Q: The target is a DUF2914 domain-containing protein: MIVICALLCTGLLFIDPYKGNAQPPDVVLSHAVICESIQSYQPVNPAVVFSMARGEVFCFSHFDPVRIKTPIFHKWYKQDKLIFTMRLVLTPPNWSSFSRIQLRDADKGPWRVEIQDVDGNRLKTLRFSITD

The starting binder is a nanobody, numbered sequentially along its chain: EVQLVESGGGLVQPGGSLRLSCAASGRTFRIQATGWFRQAPGKGRELVASISWRSGSTYYPDSVEGRFTISRDNAKRMVYLQMNSLRAEDTAVYYCAARVLSPLGPPEWYWGQGTQVTVSS

Structure prediction before any mutation:
């Protein structure tokens, strides 16, 4: 009994099926920010506090690698309430995309954007606030 | 501007190999990805390999997976396509391509003049 258990444990350690289950993810988020504007498909002035006077704010995300053509989602929350979801299709081998929201007087306070993959996995949460 | 110049095309027998080269010049800092497209007579242009300029991550459609290998040398501003186990269906004009940042809109693919690859007995 003891000898059989030792041999089985040793054999399992050298032949690890766990490595065969470690699939690379279809998309890898490499960079994500909330920013003041987008120029040439790149974020400008990333920050965590934004003035309402700017009238809009952007969420930028860059994925590298992108292994298949697939959507991801920017989910915008105001004070923990989902406001809208932007579906963004990624194209191999890498892809940048962004979404935005226009600001109104009632939009002051805490916000977040959740970046999710097609399976609903939360890849990143970007928190920010809108002030005067 | 980004300019792309392809070389290395030619005639090769089925089952043979060929290596294409592409020199990138100009404002190469705007390149996000490079790749190879091909166009057979009477068909649309299709992507056959792409590579992230910064990370080196690669993509291949099923039709060439395992037979074609894209690589790049950013210091020399070179992109390569190694084509193995060539078939008659691979006969096409092959274009080096770059997807670049554009101030006027989303990133777009730009192509070179192309190089002919002919796979024939």
């Amino acid at each position: 009994m003891i000898v059989i258990c030792a041999l089985l444990c040793t054999g399992l350690l050298f032949i690890d099926p766990y490595k065969g289950n470690a699939q690379p993810p279809d998309v890898v988020l490499s960079h994500a920010v909330i920013c003041e504007s987008i120029q040439s498909y790149q974020p400008v002035n990333p920050a965590v506090v934004f003035s309402m006077a700017r009238g809009e704010v952007f969420c930028f995300s860059h994925f590298d690698p992108v292994r298949i053509k697939t959507p991801i989602f920017h989910k915008w929350y105001k004070q923990d309430k989902l406001i809208f979801t932007m579906r963004l299709v990624l194209t191999p081998p890498n892809w940048s995309s962004f979404s935005r929201i226009q600001l109104r007087d009632a939009d002051k306070g805490p916000w977040r954007v959740e970046i999710q993959d097609v399976d609903g996995n939360r890849l990143k949460t970007l928190r920010f606030s809108i002030t005067d | 501007e980004v300019q792309l110049v392809e070389s290395g095309g030619g005639l090769v027998q089925p089952g043979g190999s060929l290596r294409l080269s592409c020199a990138a010049s100009g404002r190469t800092f705007r390149i996000q990805a490079t790749g190879w497209f091909r166009q057979a007579p009477g068909k649309g242009r299709e992507l056959v390999a792409s590579i992230s300029w910064r990370s080196g991550s690669t993509y291949y459609p099923d039709s060439v997976e395992g037979r074609f290998t894209i690589s790049r040398d950013n210091a020399k501003r070179m992109v390569y396509l190694q084509m193995n186990s060539l078939r008659a269906e691979d006969t096409a004009v092959y274009y080096c391509a770059a997807r670049v940042l554009s101030p006027l809109g989303p990133p777009e693919w730009y192509w070179g003049q192309g190089t002919q690859v002919t796979v024939s007995s």

A: All structures and binding effects here are computed rather than measured, reflecting how a structure prediction model judges the interface.

Q: Does making S52G, Y59F, S102H and P103V in the binder hurt its binding?

A: Yes, predicted binding falls sharply. In the starting binder's CDR2, S52 hydrogen-bonds to target D64 and N94, and Y59 rests against target P92. Its CDR3 residues S102 and P103 only graze target S40. The variant cannot be placed reliably, so its contacts are unknown. Losing the S52 hydroxyl is a plausible cause, though any of the substitutions could contribute.

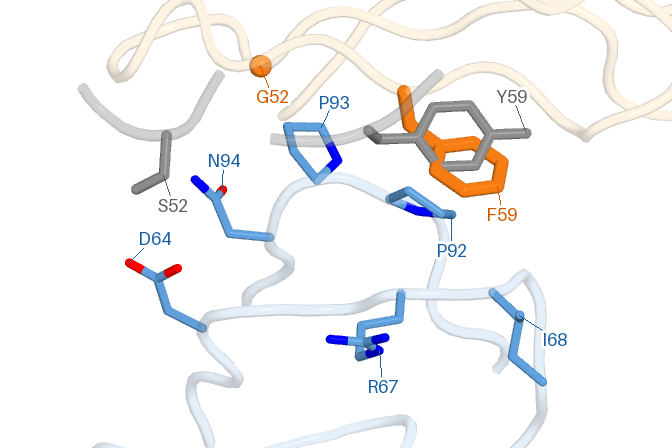
Binder Y59F and S52G near target D64, P92 and N94, with old side chains gray, new ones orange and target residues blue. Throughout, dashed lines are the polar contacts of just the one model drawn; the text goes by what most predictions agree on, which may be fewer bonds.

Q: I51L, R99E and L101I: good idea or bad idea for binding?

A: Bad idea; modelled binding drops far below the start. Binder R99 hydrogen-bonds to target N94, including its backbone, and lies against target W95. Binder L101 meets target Q42, while I51 just brushes target P93. No dependable pose emerges afterward. Glutamate is shorter than arginine and cannot donate the same hydrogen bonds, making R99E the likeliest suspect.

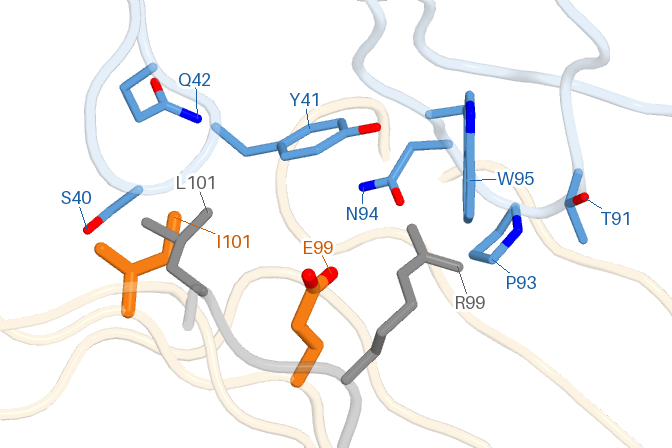
Binder R99E and L101I, overlaid on the earlier pose, near target Q42, N94 and W95.

Q: What is the expected binding outcome of S52K, S55N and Y59M?

A: Probably much weaker binding than the start. Binder S52 and S55 both hydrogen-bond to target D64, and Y59 covers target P92. The new arrangement is uncertain. Lysine might seem a natural partner for aspartate, but a site that suits short hydroxyl groups may have no room for it.

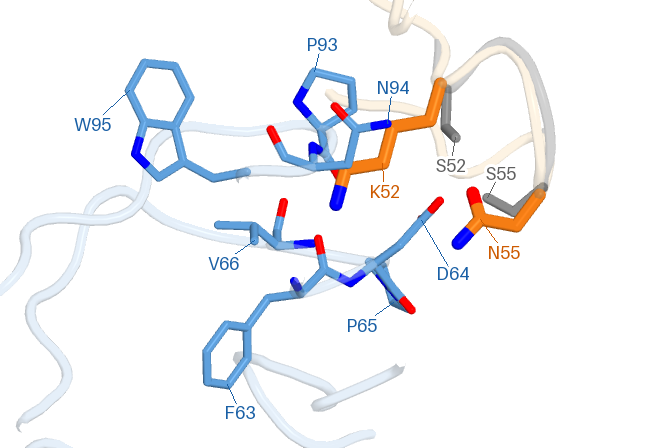
Binder S52K and S55N, overlaid on the earlier pose, near target D64, P65 and N94.

Q: Do S50N, S55A, Y59R and G105F hurt binding?

A: Yes, severely, according to the prediction. Originally, binder S50 and Y59 sit against target P93 and P92 respectively, S55 bonds to target D64, and G105 skims target Y41. The variant has no trustworthy pose. Alanine removes a hydroxyl while the other substitutions alter bulk or charge, and their effects cannot be separated.

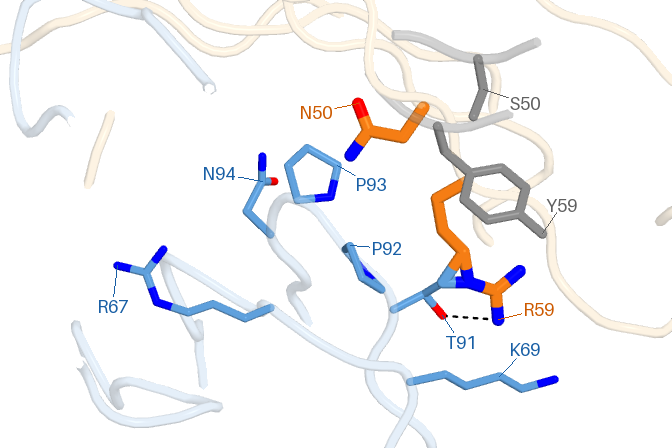
Binder Y59R and S50N near target R67, P92 and P93.

Q: Are R99G, L104D, P106E and P107H a good or bad idea?

A: A bad one, with a large predicted loss against the start. Binder R99 gives up the side chain that engages target N94 and W95, and both prolines lying against target Y41 are replaced. Binder L104 has no stable contact to lose. The new contacts are unresolved, but removing the arginine while making CDR3 more flexible could explain the drop.

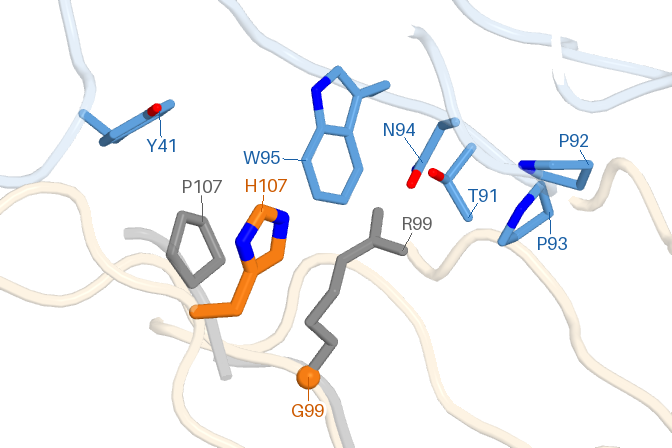
Binder P107H and R99G, overlaid on the earlier pose, near target Y41, N94 and W95.

Q: What is expected from S50R alone?

A: Probably greatly diminished binding, so the start remains the best design so far. Binder S50 fits against target P93, whereas the arginine variant finds no convincing placement. Here the loss belongs to a single substitution, suggesting that the space beside this proline cannot take a long, charged side chain.

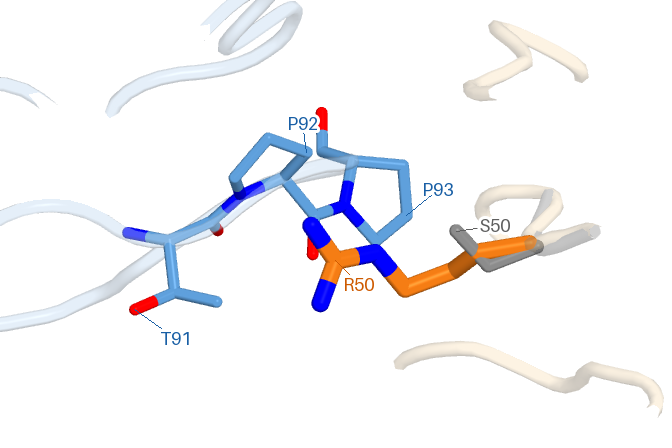
Binder S50R, overlaid on the earlier pose, near target T91, P92 and P93.

Q: Do Q32E, V100R and L104D hurt binding?

A: No, they are predicted to help. In CDR1, binder E32 keeps the backbone hydrogen bond that Q32 makes with target N94 and adds a hydrogen bond to target S96. A carboxylate is a good acceptor for a serine hydroxyl, which may explain the gain. Binder positions 100 and 104 lack a lasting target contact before and after, though they could act indirectly. All three substitutions carry forward into the best design so far.

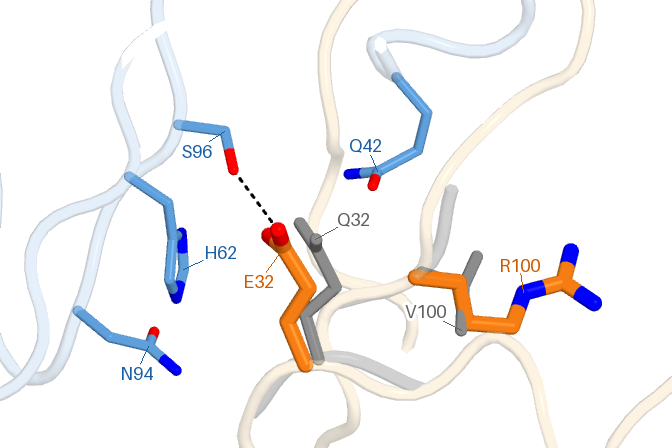
Binder Q32E and V100R with target Q42, N94 and S96.

Q: E32S, Y59L and S102D: good or bad for binding?

A: Bad; computed binding is far below the best design so far. Binder E32 bonds to target N94 and S96, Y59 leans on target P92, and S102 lightly touches target S40 and Y41. With no reliable pose for the variant, the reasons are tentative: serine may be too short to reach target S96, and leucine lacks a flat ring to lay against proline.

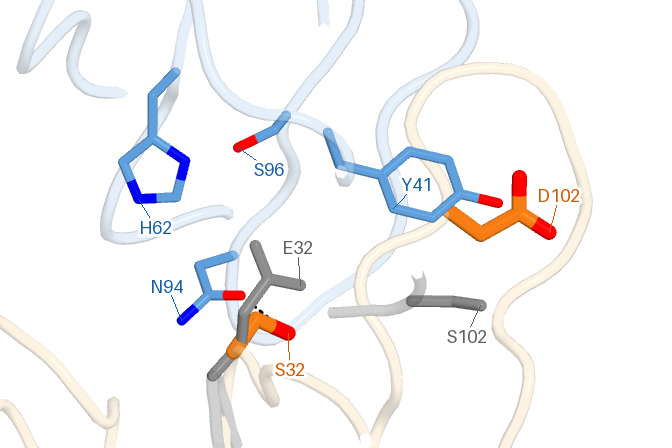
Binder E32S and S102D near target Y41, N94 and S96.

Q: What is the expected outcome of A33S, S102G, P107H and W109Y?

A: Probably improved binding, and the pose shifts. Where binder P107 lies against target Y41, H107 rests on target W95 and hydrogen-bonds to the backbone of target S96. Binder S33 retains alanine's contact with target P93. Binder position 102 goes from grazing target S40 and Y41 to grazing Y41 and F98, and binder Y109 gains a faint contact with target W95.

Unchanged binder residues also gain partners: R30 meets target Y41, R100 hydrogen-bonds to that tyrosine, and L101 settles against target F98. Better coverage of these aromatic side chains plausibly accounts for the improvement, though no substitution earns the credit alone. All four are kept, including P107H, which belongs to an earlier losing combination as well.

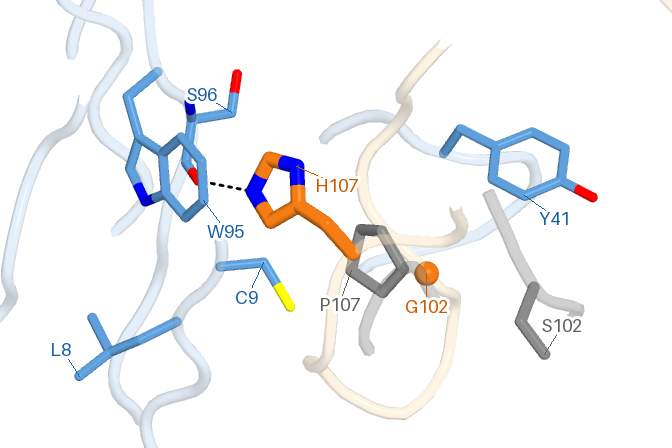
Binder P107H and S102G near target Y41, W95 and S96.

Q: Does binding suffer with S52Y, S57F, T58V and Y59M?

A: Yes, it is predicted to be far weaker. In the best design so far, binder S52 bonds to target D64 and N94, while S57 bonds to target D64 and touches P65. Binder Y59 contacts target P92, and T58 has no consistent partner. The variant's placement is unclear, but aromatic rings in place of the serines could crowd this polar patch.

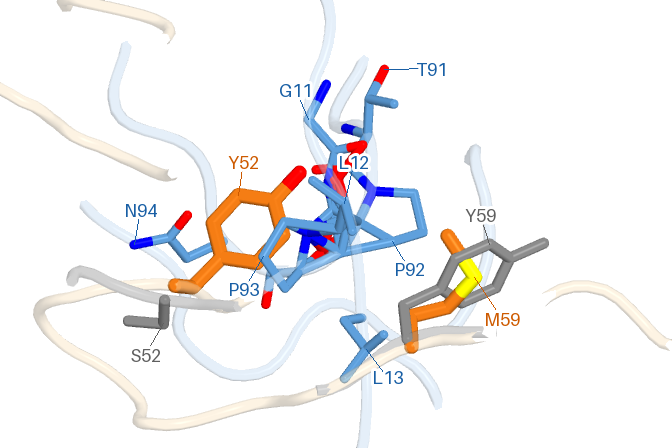
Binder S52Y and Y59M, overlaid on the earlier pose, near target P92, P93 and N94.

Q: T58F, R99V, R100V and L101Q: good idea or bad?

A: Bad idea; expected binding drops steeply, leaving no credible pose. Although binder T58 makes no persistent contact, R99 engages target N94 and W95, R100 engages target Y41, and L101 nestles against target F60, S96 and F98. Valine lacks arginine's reach and side-chain donors, and glutamine brings a polar group to a largely hydrophobic patch. Several CDR3 contacts may therefore fail together.

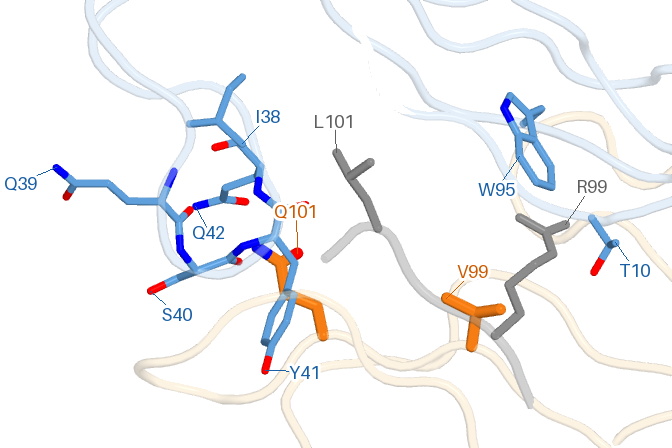
Binder R99V and L101Q, overlaid on the earlier pose, near target Y41, Q42 and W95.

Q: What is the likely effect of S52N by itself?

A: Probably a large loss of binding. Binder S52 hydrogen-bonds to target D64 and N94 and fits closely against the latter. Asparagine can also form hydrogen bonds, yet this variant has no well-defined pose. Polarity alone seems insufficient, and serine's size and hydroxyl position may both matter. That reading also fits the variants carrying glycine, lysine or tyrosine here.

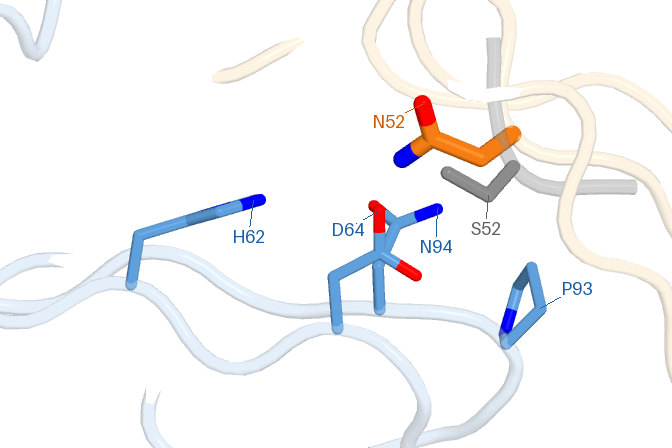
Binder S52N near target H62, D64 and N94.

Q: Do E32Y, S50Y and L101I hurt binding?

A: Yes, the modelled loss is large. Beforehand, binder E32 bonds to target N94 and to both the side chain and backbone of target S96. Binder S50 meets target P93, and L101 meets target F60, S96 and F98. The new contacts cannot be assigned. Either tyrosine may be too bulky, and isoleucine branches closer to the backbone than leucine, which could alter its fit.

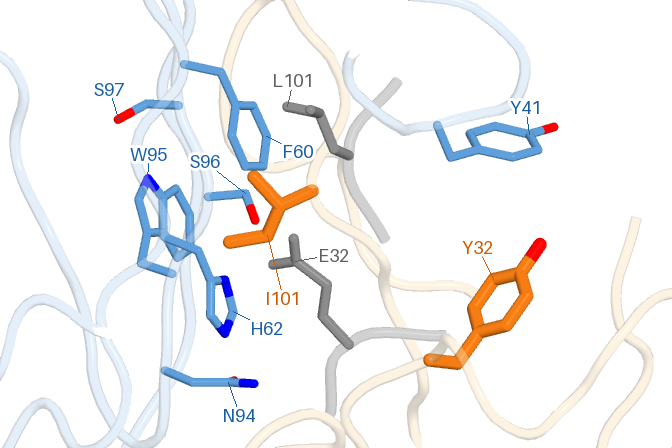
Binder L101I and E32Y, overlaid on the earlier pose, near target F60, N94 and S96.

Q: Is combining S50Y, I51F and S57I good or bad for binding?

A: Bad, with predicted binding far weaker and no settled pose. Binder S50 sits against target P93, which I51 only brushes, and binder S57 contacts target D64 and P65. Each substitution adds bulk, and S57I also removes a hydroxyl. Crowding near target P93 would agree with the S50R result, although this variant does not isolate it.

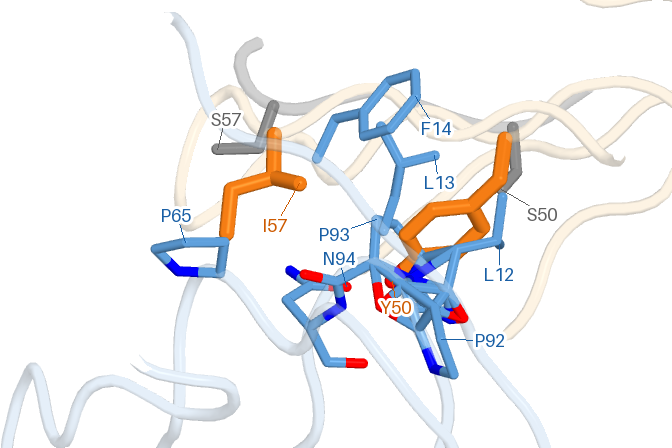
Binder S50Y and S57I, overlaid on the earlier pose, near target P65, P92 and P93.

Q: What binding outcome is expected for S33I?

A: Probably much poorer binding. Binder S33 lies against target P93, as alanine does in the start, but with isoleucine the binder cannot be positioned with confidence. Since both small residues are accommodated, the larger, branched side chain likely takes up too much space, despite offering a hydrophobic surface to the proline.

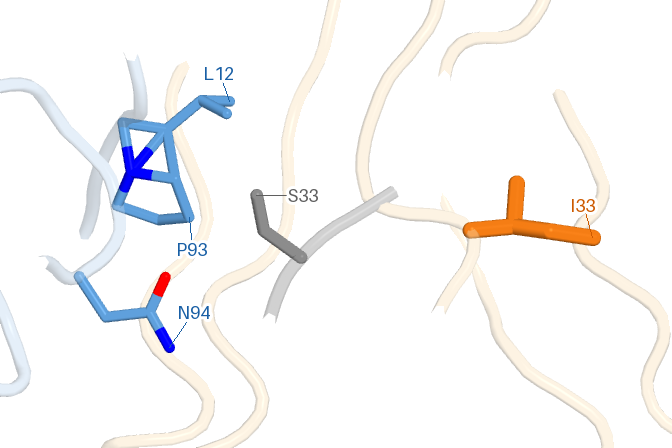
Binder S33I, overlaid on the earlier pose, near target P93 and N94.

Q: Does R30G hurt binding?

A: No, it improves predicted binding. Binder R30 rests on target Y41 and hydrogen-bonds to target Q42, whereas G30 only skims Y41. In exchange, neighboring binder F29 comes against target S40 and Q42, and binder H107 gains a hydrogen bond to target W95. The contacts at position 30 alone do not explain the gain; glycine may let CDR1 settle more favorably. R30G joins the best design so far.

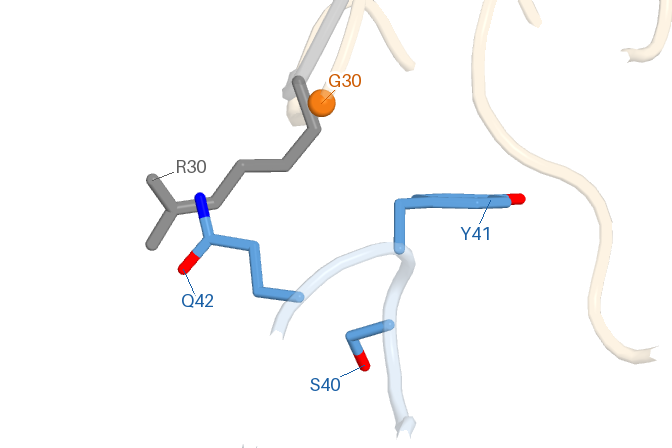
Binder R30G near target S40, Y41 and Q42.

Q: Y59L, R99Y and L101I: good idea or bad idea?

A: Bad idea; computed binding falls a long way. Binder Y59 covers target P92 and P93, R99 holds target N94 and W95, and L101 contacts target F60, S96 and F98. The variant yields no dependable structure of the complex. Tyrosine may be unable to reproduce arginine's hydrogen bonds, and the other substitutions may disturb the packing.

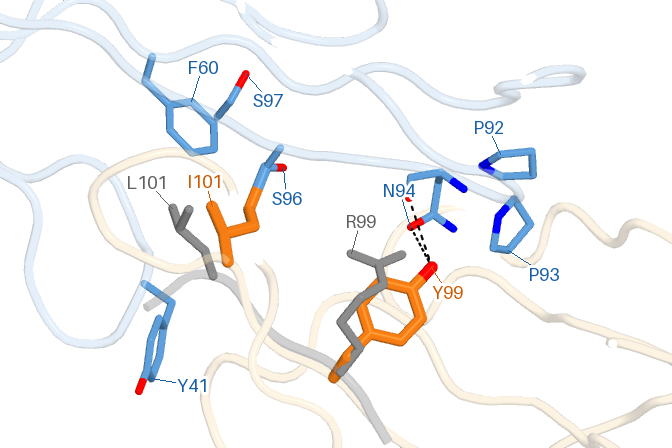
Binder R99Y and L101I near target F60, N94 and S96.

Q: Which design is best overall?

A: The one carrying R30G, Q32E, A33S, V100R, S102G, L104D, P107H and W109Y. It is predicted to bind far better than the start, and its interface is modelled with confidence.

Its sequence is: EVQLVESGGGLVQPGGSLRLSCAASGRTFGIESTGWFRQAPGKGRELVASISWRSGSTYYPDSVEGRFTISRDNAKRMVYLQMNSLRAEDTAVYYCAARRLGPDGPHEYYWGQGTQVTVSS

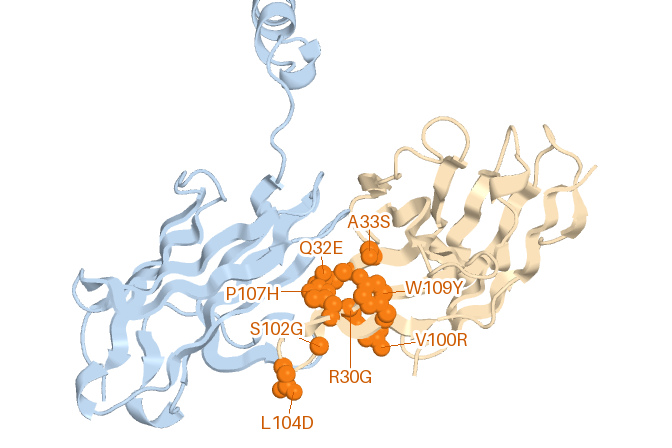
The whole final complex, with the target pale blue, the binder pale orange and side chains that differ from the start as orange spheres.

Q: What does this target want from a binder?

A: The predictions favor a close fit around the target's P92, P93 and N94 loop: small side chains at binder positions 33 and 50, the ring of Y59 over the prolines, and R99 reaching target N94 and W95. They also favor serines at binder positions 52, 55 and 57 as hydrogen-bond partners for target D64.

Along the target's W95 and S96 strand, the preferred design supplies hydrogen bonds from the carboxylate-bearing E32 and the polar aromatic H107. Binder L101 offers a hydrophobic surface to target F60 and F98, the long R100 side chain engages target Y41, and F29 lies against target S40 and Q42 with glycine beside it at position 30.

The clearest predicted liability is extra bulk at binder positions 33, 50 and 52, where single substitutions are enough to cause large losses. Every variant replacing binder Y59, R99 or L101 also fares badly, but always alongside other substitutions, so the predictions favor keeping those residues with less certainty about each one's role.